The starting design is a nanobody (VHH) of 120 residues, and the prediction finds no dependable way to seat it on its target, a thioredoxin-like fold domain-containing protein from 16SrIII. Structures and outcomes alike are computed rather than measured, with each effect on binding read from a modelled complex.

The target sequence, which may be one domain of the protein: MLQKIFLLTLDNCANCDQLKNILYKVYPQYLKHIQIINRPQMLHAETFNQLVSKYNIKKAPALINDKTGAILSEVRLDMIDAFLKKNISLPNEEL

The starting binder: QVQLVESGGGMVQPGGSLRLSCAASGFTFGIYFESWVRRAPGKGPEWVSYIYKDGDLIIYADSVKGRFTISRDNAKNTLYLQMNSLKPEDTALYYCARIFIGPGSSHTYWGQGTQVTVSS

Modelled complex:
């Protein structure tokens, strides 16, 4: 089953840049399971607006599990770590 | 293993400044952040600031932005928190922490804490 994890971002958003940098440096194994939806990109605009409306998103960045409705809007290491580990299943490399 | 020892706490008047230190010792590998966390009377822990191990990513809680500065001295293996424009609501036990991020689990090492009291 495909994981429906979205990261909503804006341009000129320091917190968005910090969250992306944390994901890239600290959590690269999770990054490929996250669809980054940057509002100024034309192909992303409709999806961004739909998710904002669906989940009543008040600020960027926002991590969303569109399967469960879980939302994280804070750039705190402990909350990011918990969100990723709870909401994203990594492939089992050993059987 | 990592050992962390905080110092520099004390009593100060509102508007004053303090500089906290956290001397780290022990073995370090992997991906980690250094952090200051505070626990005010009757409240749970509140993360104040993070700094990534290489120093290029720094995050502050909104309540301290512009007043507090996290930094480190690599030669002394020491983490600092410069606290300016202190307010009574900054009164808390301040801990330094080193947060190691693993592929599946994470581990945090804590200091014992240093008390900061801001009152007239």
């Amino acid at each position: 089953m495909l994981q429906k994890i979205f990261l909503l971002t804006l341009d000129n958003c320091a917190n968005c840049d910090q969250l992306k940098n944390i994901l890239y440096k600290v959590y690269p194994q999770y990054l490929k399971h996250i669809q980054i939806i940057n509002r100024p990109q034309m192909l992303h605009a409709e999806t961004f607006n739909q998710l904002v409306s669906k989940y009543n998103i008040k600020k960027a960045p926002a991590l969303i599990n569109d399967k469960t409705g879980a939302i994280l809007s804070e750039v705190r290491l402990d909350m990011i770590d918990a969100f990723l580990k709870k909401n994203i299943s990594l492939p089992n490399e050993e059987l | 293993q990592v050992q962390l020892v905080e110092s520099g706490g004390g009593m100060v008047q509102p508007g004053g400044s303090l500089r906290l230190s956290c001397a780290a010792s022990g073995f370090t590998f992997g991906i980690y952040f250094e952090s200051w966390v505070r626990r005010a009377p009757g409240k749970g822990p509140e993360w104040v600031s993070y700094i990534y191990k290489d120093g290029d990513l720094i995050i502050y809680a909104d309540s301290v932005k512009g007043r507090f500065t996290i930094s480190r001295d690599n030669a002394k293996n020491t983490l600092y928190l410069q606290m300016n424009s202190l307010k009574p609501e900054d009164t808390a036990l301040y801990y330094c922490a080193r947060i190691f991020i693993g592929p599946g689990s994470s581990h945090t090492y804590w200091g014992q804490g240093t008390q900061v009291t801001v009152s007239s």

Residues are numbered sequentially along each chain, without an antibody numbering scheme. Each candidate makes one or more swaps in the template, the best design so far, and is compared with it.

What happens when the binder takes F33Y in CDR1 and I59D in CDR2?

Prediction: The candidate comes out behind in the prediction. One swap adds a hydroxyl to an aromatic ring, and the other trades a hydrophobic side chain for an acid. Neither design has a reliable pose, so contacts cannot explain the difference. The starting design remains the template.

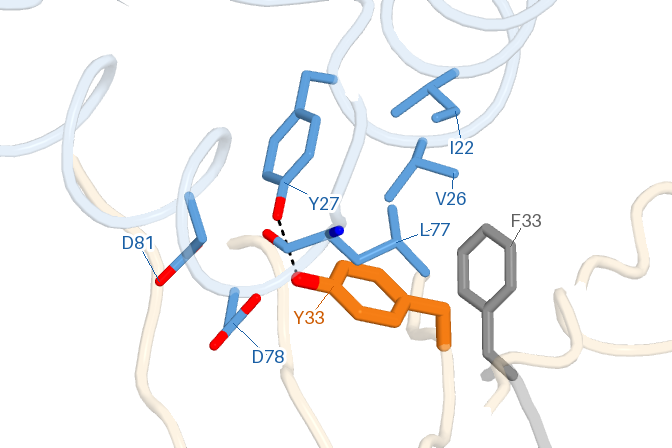
F33Y, with the old side chain in gray, the new one in orange and target residues including V26, L77 and D78 in blue. Each close-up shows one of several predicted models, with close polar atoms joined by dashes; the text counts only contacts that most of the models share.

How does the binder respond to G104R in CDR3?

Prediction: Predicted affinity increases. Where the glycine design had no settled position, binder R104 hydrogen-bonds to the target's N92 and the backbone of L90, and rests against L95. Arginine's long stem and polar tip plausibly give the loop a hold on the target's C-terminal tail. G104R is carried forward.

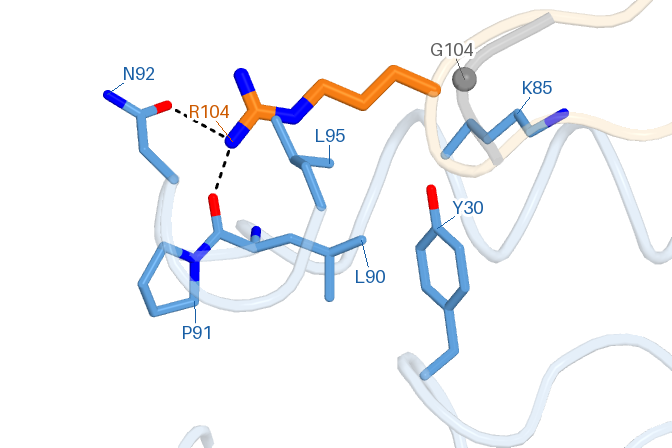
G104R beside target residues including L90, N92 and L95.

What does S105G, one step along CDR3, do?

Prediction: It is predicted to destabilize the complex severely. Binder S105 makes a backbone hydrogen bond to target K85, whereas the glycine version cannot be placed reliably. Glycine has the same backbone groups, so the cause may be added flexibility in the loop. The template keeps its serine.

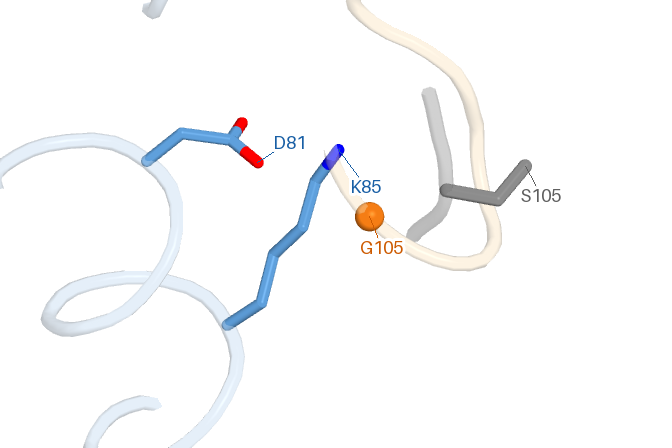
S105G with target D81 and K85.

What about P103S in the same loop?

Prediction: Predicted affinity is lower, and the swap is dropped. Serine keeps proline's backbone hydrogen bond to target Y30 but loses its contact with L95. Next door, binder R104 gives up its hydrogen bonds to target L90 and N92. A polar side chain here may be a poorer partner for the tail's leucine.

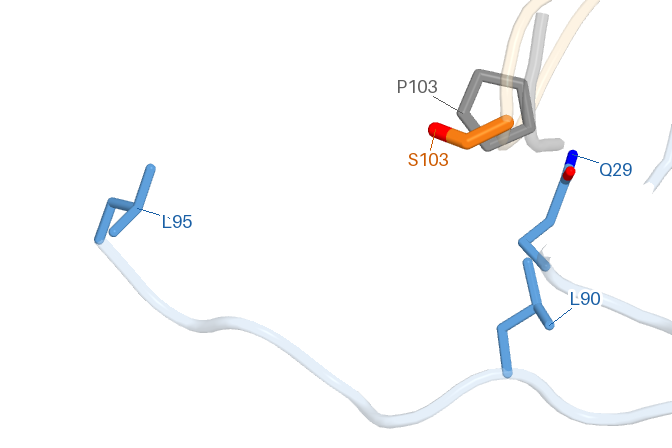
P103S near target Q29, L90 and L95.

How do F33Q in CDR1 and R104W in CDR3 fare together?

Prediction: The pair is predicted to weaken binding greatly. In the template, binder F33 lies against the target's hydrophobic V26 and L77, while R104 holds the tail. The candidate has no trustworthy pose and is set aside. Glutamine is polar and tryptophan lacks arginine's charged tip, so either could be responsible.

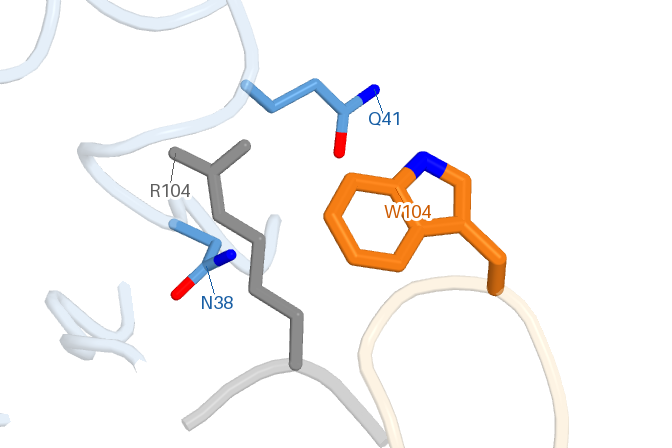
R104W with target N38 and Q41, the old binder laid onto the new pose.

Suppose I58T in CDR2 is combined with R104P in CDR3?

Prediction: This candidate comes out far behind in the prediction, and the template stands. Binder I58 normally makes a backbone hydrogen bond to target Q18, and R104 reaches L90, N92 and L95, but now no clear docking emerges. Proline removes arginine's hydrogen-bond donors and constrains the loop, though its effect cannot be separated from threonine's.

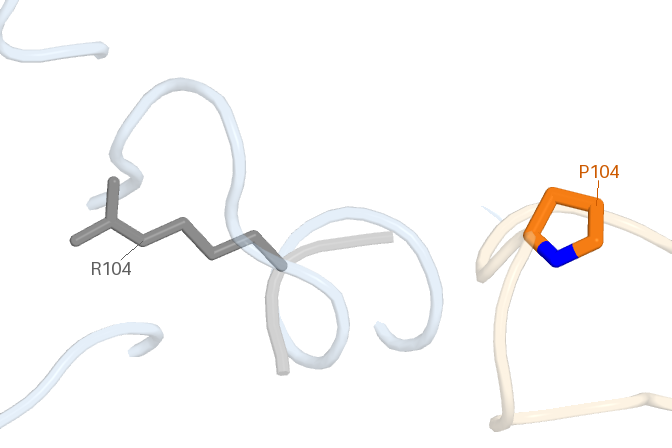
R104P, with the old binder laid onto the new pose and no target residue near enough to draw.

And I58Q in CDR2 on its own?

Prediction: Predicted affinity decreases sharply, so isoleucine stays. The binder's placement becomes uncertain, which the old contact does not readily explain, since glutamine could offer target Q18 the same backbone bond. Perhaps isoleucine's combination of branching and hydrophobicity supports this stretch of CDR2.

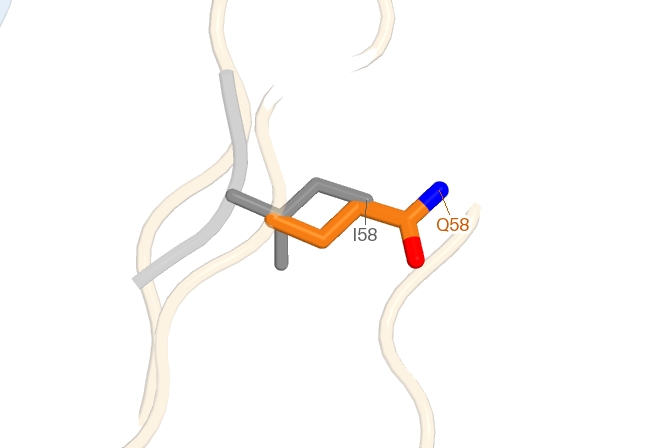
I58Q, with the old binder superposed on the new pose and no target residue in drawing range.

What follows from E34D in CDR1 with S105Y in CDR3?

Prediction: Together they are predicted to strengthen binding. Binder position 34 has no lasting contact with the target as either acid. Y105 only grazes target K85, where serine made a backbone hydrogen bond, but binder S106 gains a hydrogen bond to that lysine. Meanwhile R104 loses its bond to the backbone of target L90. CDR3 may be settling differently, although neither swap can be credited alone. Both enter the template.

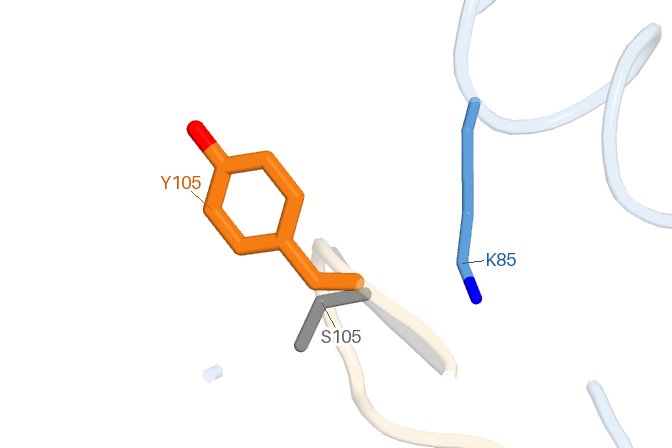
S105Y next to target K85.

What is the effect of Y50F, which removes a hydroxyl in CDR2?

Prediction: Predicted affinity is essentially unchanged. Binder Y50 leans on target L77 and hydrogen-bonds to D78, and phenylalanine keeps only the L77 contact. That suggests the bond to D78 adds little, perhaps because water can satisfy the acid about as well. The template retains tyrosine.

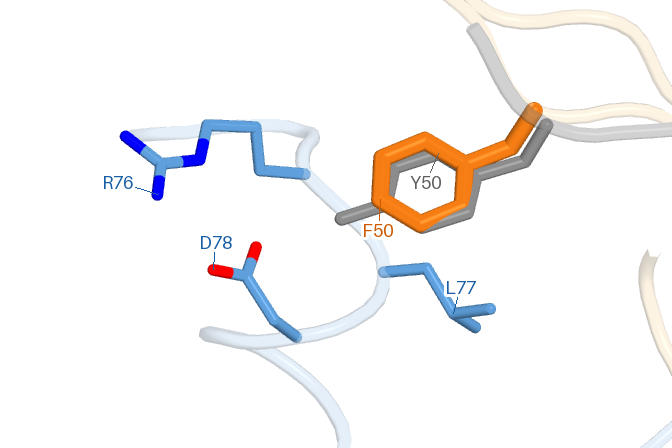
Y50F alongside target R76, L77 and D78.

Where do L57G in CDR2 and R104Y in CDR3 leave the design?

Prediction: They leave it far behind in the prediction, and neither is kept. Binder L57 nestles against N21, I22 and K25 on a target helix, while R104 in the current template simply touches L95. After the swaps, the model cannot settle on a pose. Glycine would leave the helix patch uncovered, a plausible cost, but tyrosine may contribute too.

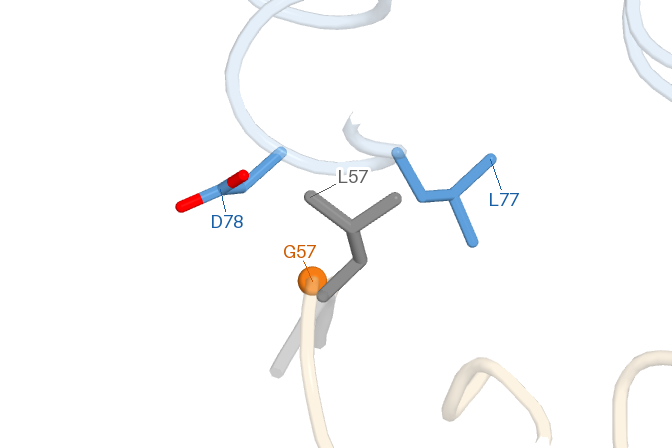
L57G with target L77 and D78, the old binder laid onto the new pose.

What if the binder carries F33E in CDR1 and S106A in CDR3?

Prediction: The swaps are predicted to destabilize the complex greatly. No reliable arrangement replaces the template's, in which binder F33 covers target V26 and L77 and binder S106 hydrogen-bonds to D81 and K85. Glutamate would bring charge to a hydrophobic patch, and alanine lacks serine's hydroxyl. Either may hurt, and both are discarded.

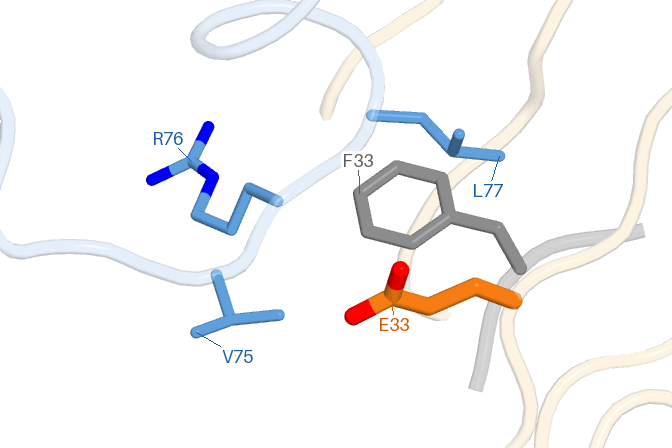
F33E with target V75, R76 and L77, the old binder superposed on the new pose.

How about F33V in CDR1 with R104D in CDR3?

Prediction: Predicted affinity is much lower, and the template is unchanged. The binder loses its defined position. Valine is hydrophobic but may be too short to span target V26 and L77 as phenylalanine does. Aspartate reverses the charge at binder position 104 and removes the long stem that met L95, on a tail that is already acidic. Their shares of the loss are unknown.

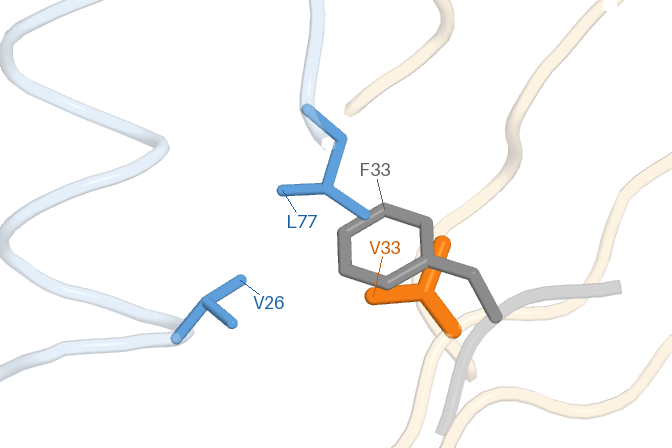
F33V with target V26 and L77.

What comes of pairing F100A and P103R, both in CDR3?

Prediction: This pairing is predicted to weaken binding and is not adopted. Binder position 100 makes no persistent contact before or after. Binder P103 had a backbone hydrogen bond to target Y30 and lay against L95, whereas arginine only brushes Y30, K85, P91 and N92. R104 also loses touch with L95. The contacts point toward position 103, but F100A could alter the loop from within.

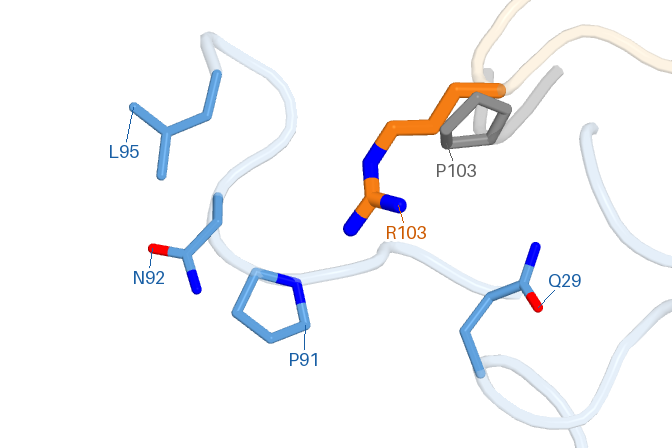
P103R among target Q29, P91, N92 and L95.

How does P103A in CDR3 compare with the template?

Prediction: The two come out about level, so proline stays. Alanine preserves both the backbone hydrogen bond to target Y30 and the contact with L95. Taken with the serine and arginine candidates, this suggests that a small nonpolar side chain matters more here than proline's rigid ring.

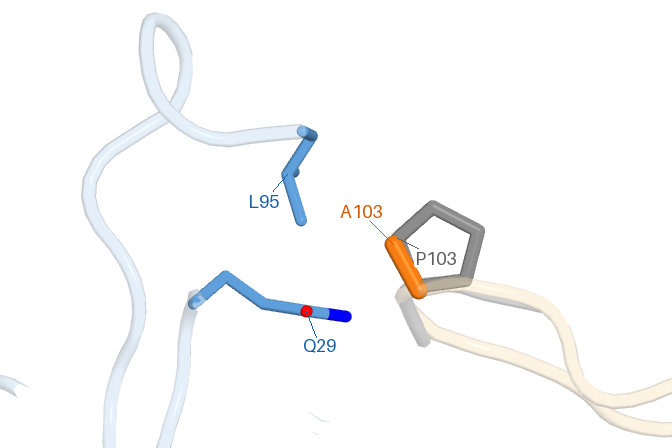
P103A near target Q29 and L95.

What do D56H and I58M, both in CDR2, do to the complex?

Prediction: Predicted affinity decreases steeply, and the candidate is dropped. Binder D56 lies against target K25 and forms a salt bridge with it, while I58 bonds to Q18 through its backbone. The new design has no convincing pose. Losing the negative charge is a reasonable explanation, but position 58 has already proved sensitive on its own.

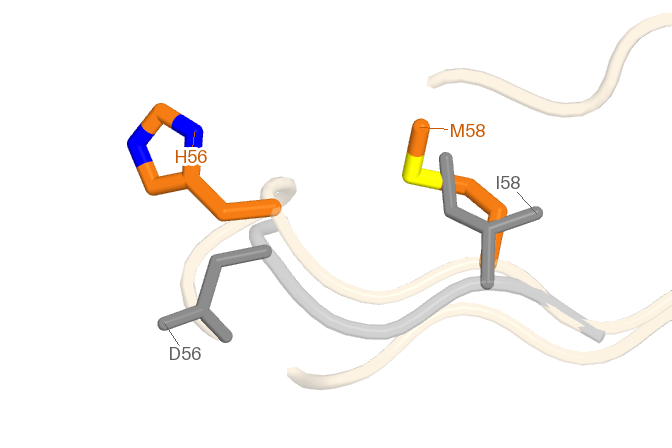
D56H and I58M, with the old binder laid onto the new pose and no target residue close enough to show.

What results from I101Y together with R104G in CDR3?

Prediction: They are predicted to weaken binding substantially, and the template holds. Binder I101 fits against target V26 and Y27, and R104 against L95, but the candidate's placement is unresolved. Tyrosine may crowd the space isoleucine fills, and glycine undoes an earlier favorable swap. Neither effect is isolated here.

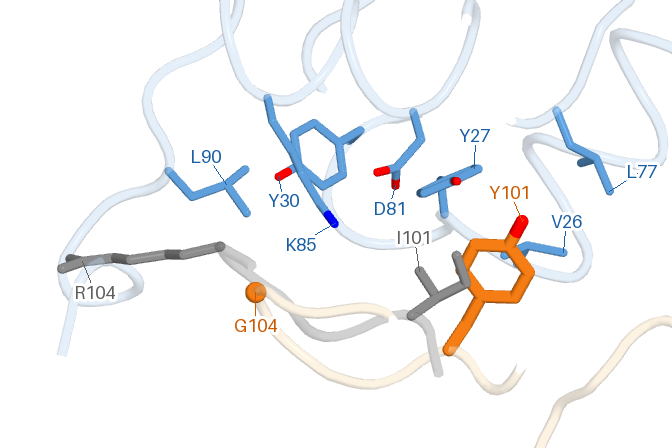
I101Y and R104G with target residues including V26, Y27, Y30 and L90.

How does the design fare with Y50I in CDR2 and Y105E in CDR3?

Prediction: Its predicted affinity is far lower, so both tyrosines remain. Binder Y50 contacts target L77 and D78, and Y105 skims K85, whereas the variant finds no dependable seat. Since phenylalanine was tolerated at position 50, loss of the aromatic ring may matter, though the new acid in CDR3 could also be responsible.

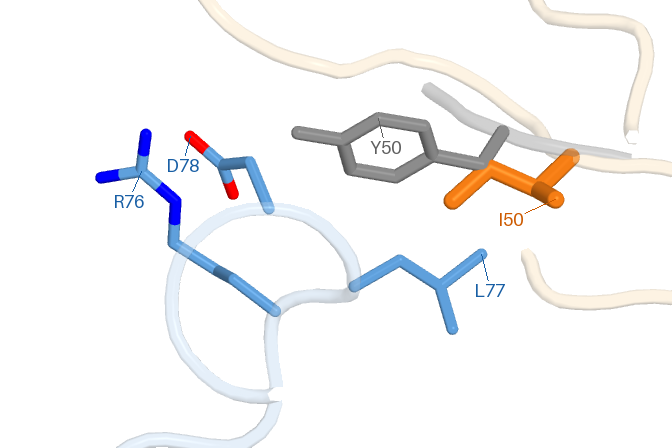
Y50I alongside target R76, L77 and D78.

What happens with I59Y in CDR2 and I99F in CDR3?

Prediction: The pair is predicted to stabilize the complex, and both swaps are kept. Binder position 59 exchanges contact with target I22 for contact with V75. Where I99 scarcely reached target L77, F99 lies against L77, D78 and D81. Binder Y50 now meets target I22 and hydrogen-bonds to the backbone of V75, and the backbone bond to target Q18 passes from binder I58 to L57. In exchange, binder I101 leaves V26 and P103 loses its bond to Y30. The larger rings seem to fill out the interface around L77, but the credit belongs to the pair.

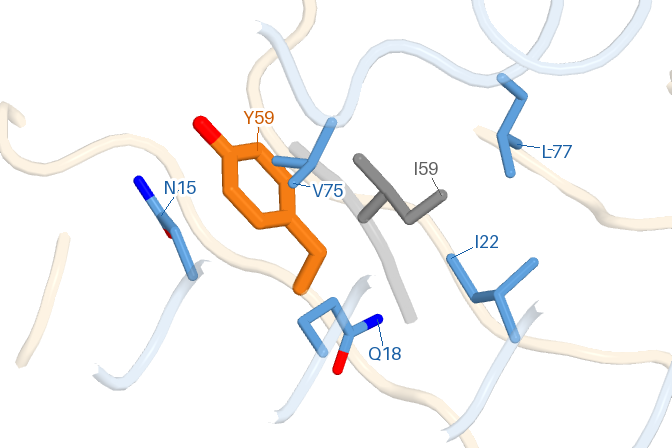
I59Y with target residues including Q18, I22, V75 and L77.

This last candidate is the best of the series, carrying E34D, I59Y, I99F, G104R and S105Y. It comes out far ahead of the starting design in the prediction, and its interface is modelled with confidence.

Its sequence: QVQLVESGGGMVQPGGSLRLSCAASGFTFGIYFDSWVRRAPGKGPEWVSYIYKDGDLIYYADSVKGRFTISRDNAKNTLYLQMNSLKPEDTALYYCARFFIGPRYSHTYWGQGTQVTVSS

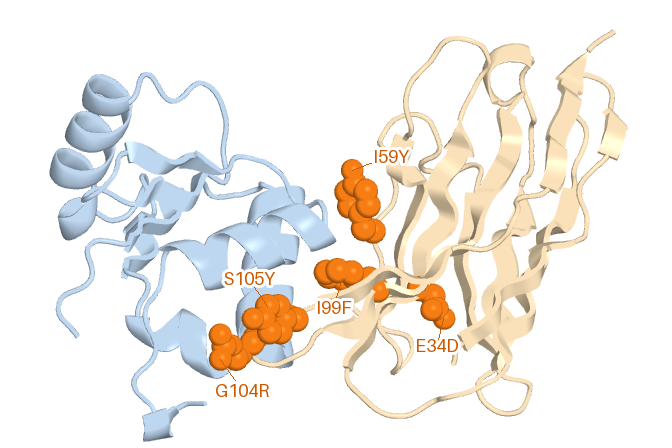
The whole final complex, with the target in pale blue, the binder in pale orange and the side chains that differ from the start as orange spheres.

Against this target, the predictions favor aromatic and aliphatic side chains over a largely helical, hydrophobic surface. Binder F33 covers target V26 and L77, Y50 covers I22 and L77, and F99 extends from L77 to D78 and D81. Around them, binder Y52 meets K25 and V26, L57 lies along N21, I22 and K25, Y59 reaches V75, I101 meets Y27, and framework W47 rests on R76. Some of these roles, including those of W47 and Y52, come from the modelled structure alone.

At the edges, the predictions favor matched polar groups: acids at binder positions 54 and 56 for target K25, and serine at 106 for D81 and K85. Backbone hydrogen bonds link binder L57 to Q18 and G102 to K85. Isoleucine at 58, a small nonpolar residue at 103 and arginine at 104 are also favored in the comparisons, although none is among the final design's main contacts.

The clearest things to avoid, each tested alone, are glutamine at binder position 58, serine at 103 and glycine at 105. With less certainty, because the swaps came in pairs, the predictions also disfavor losing the rings at 33 and 50, the acid at 56 or the leucine at 57.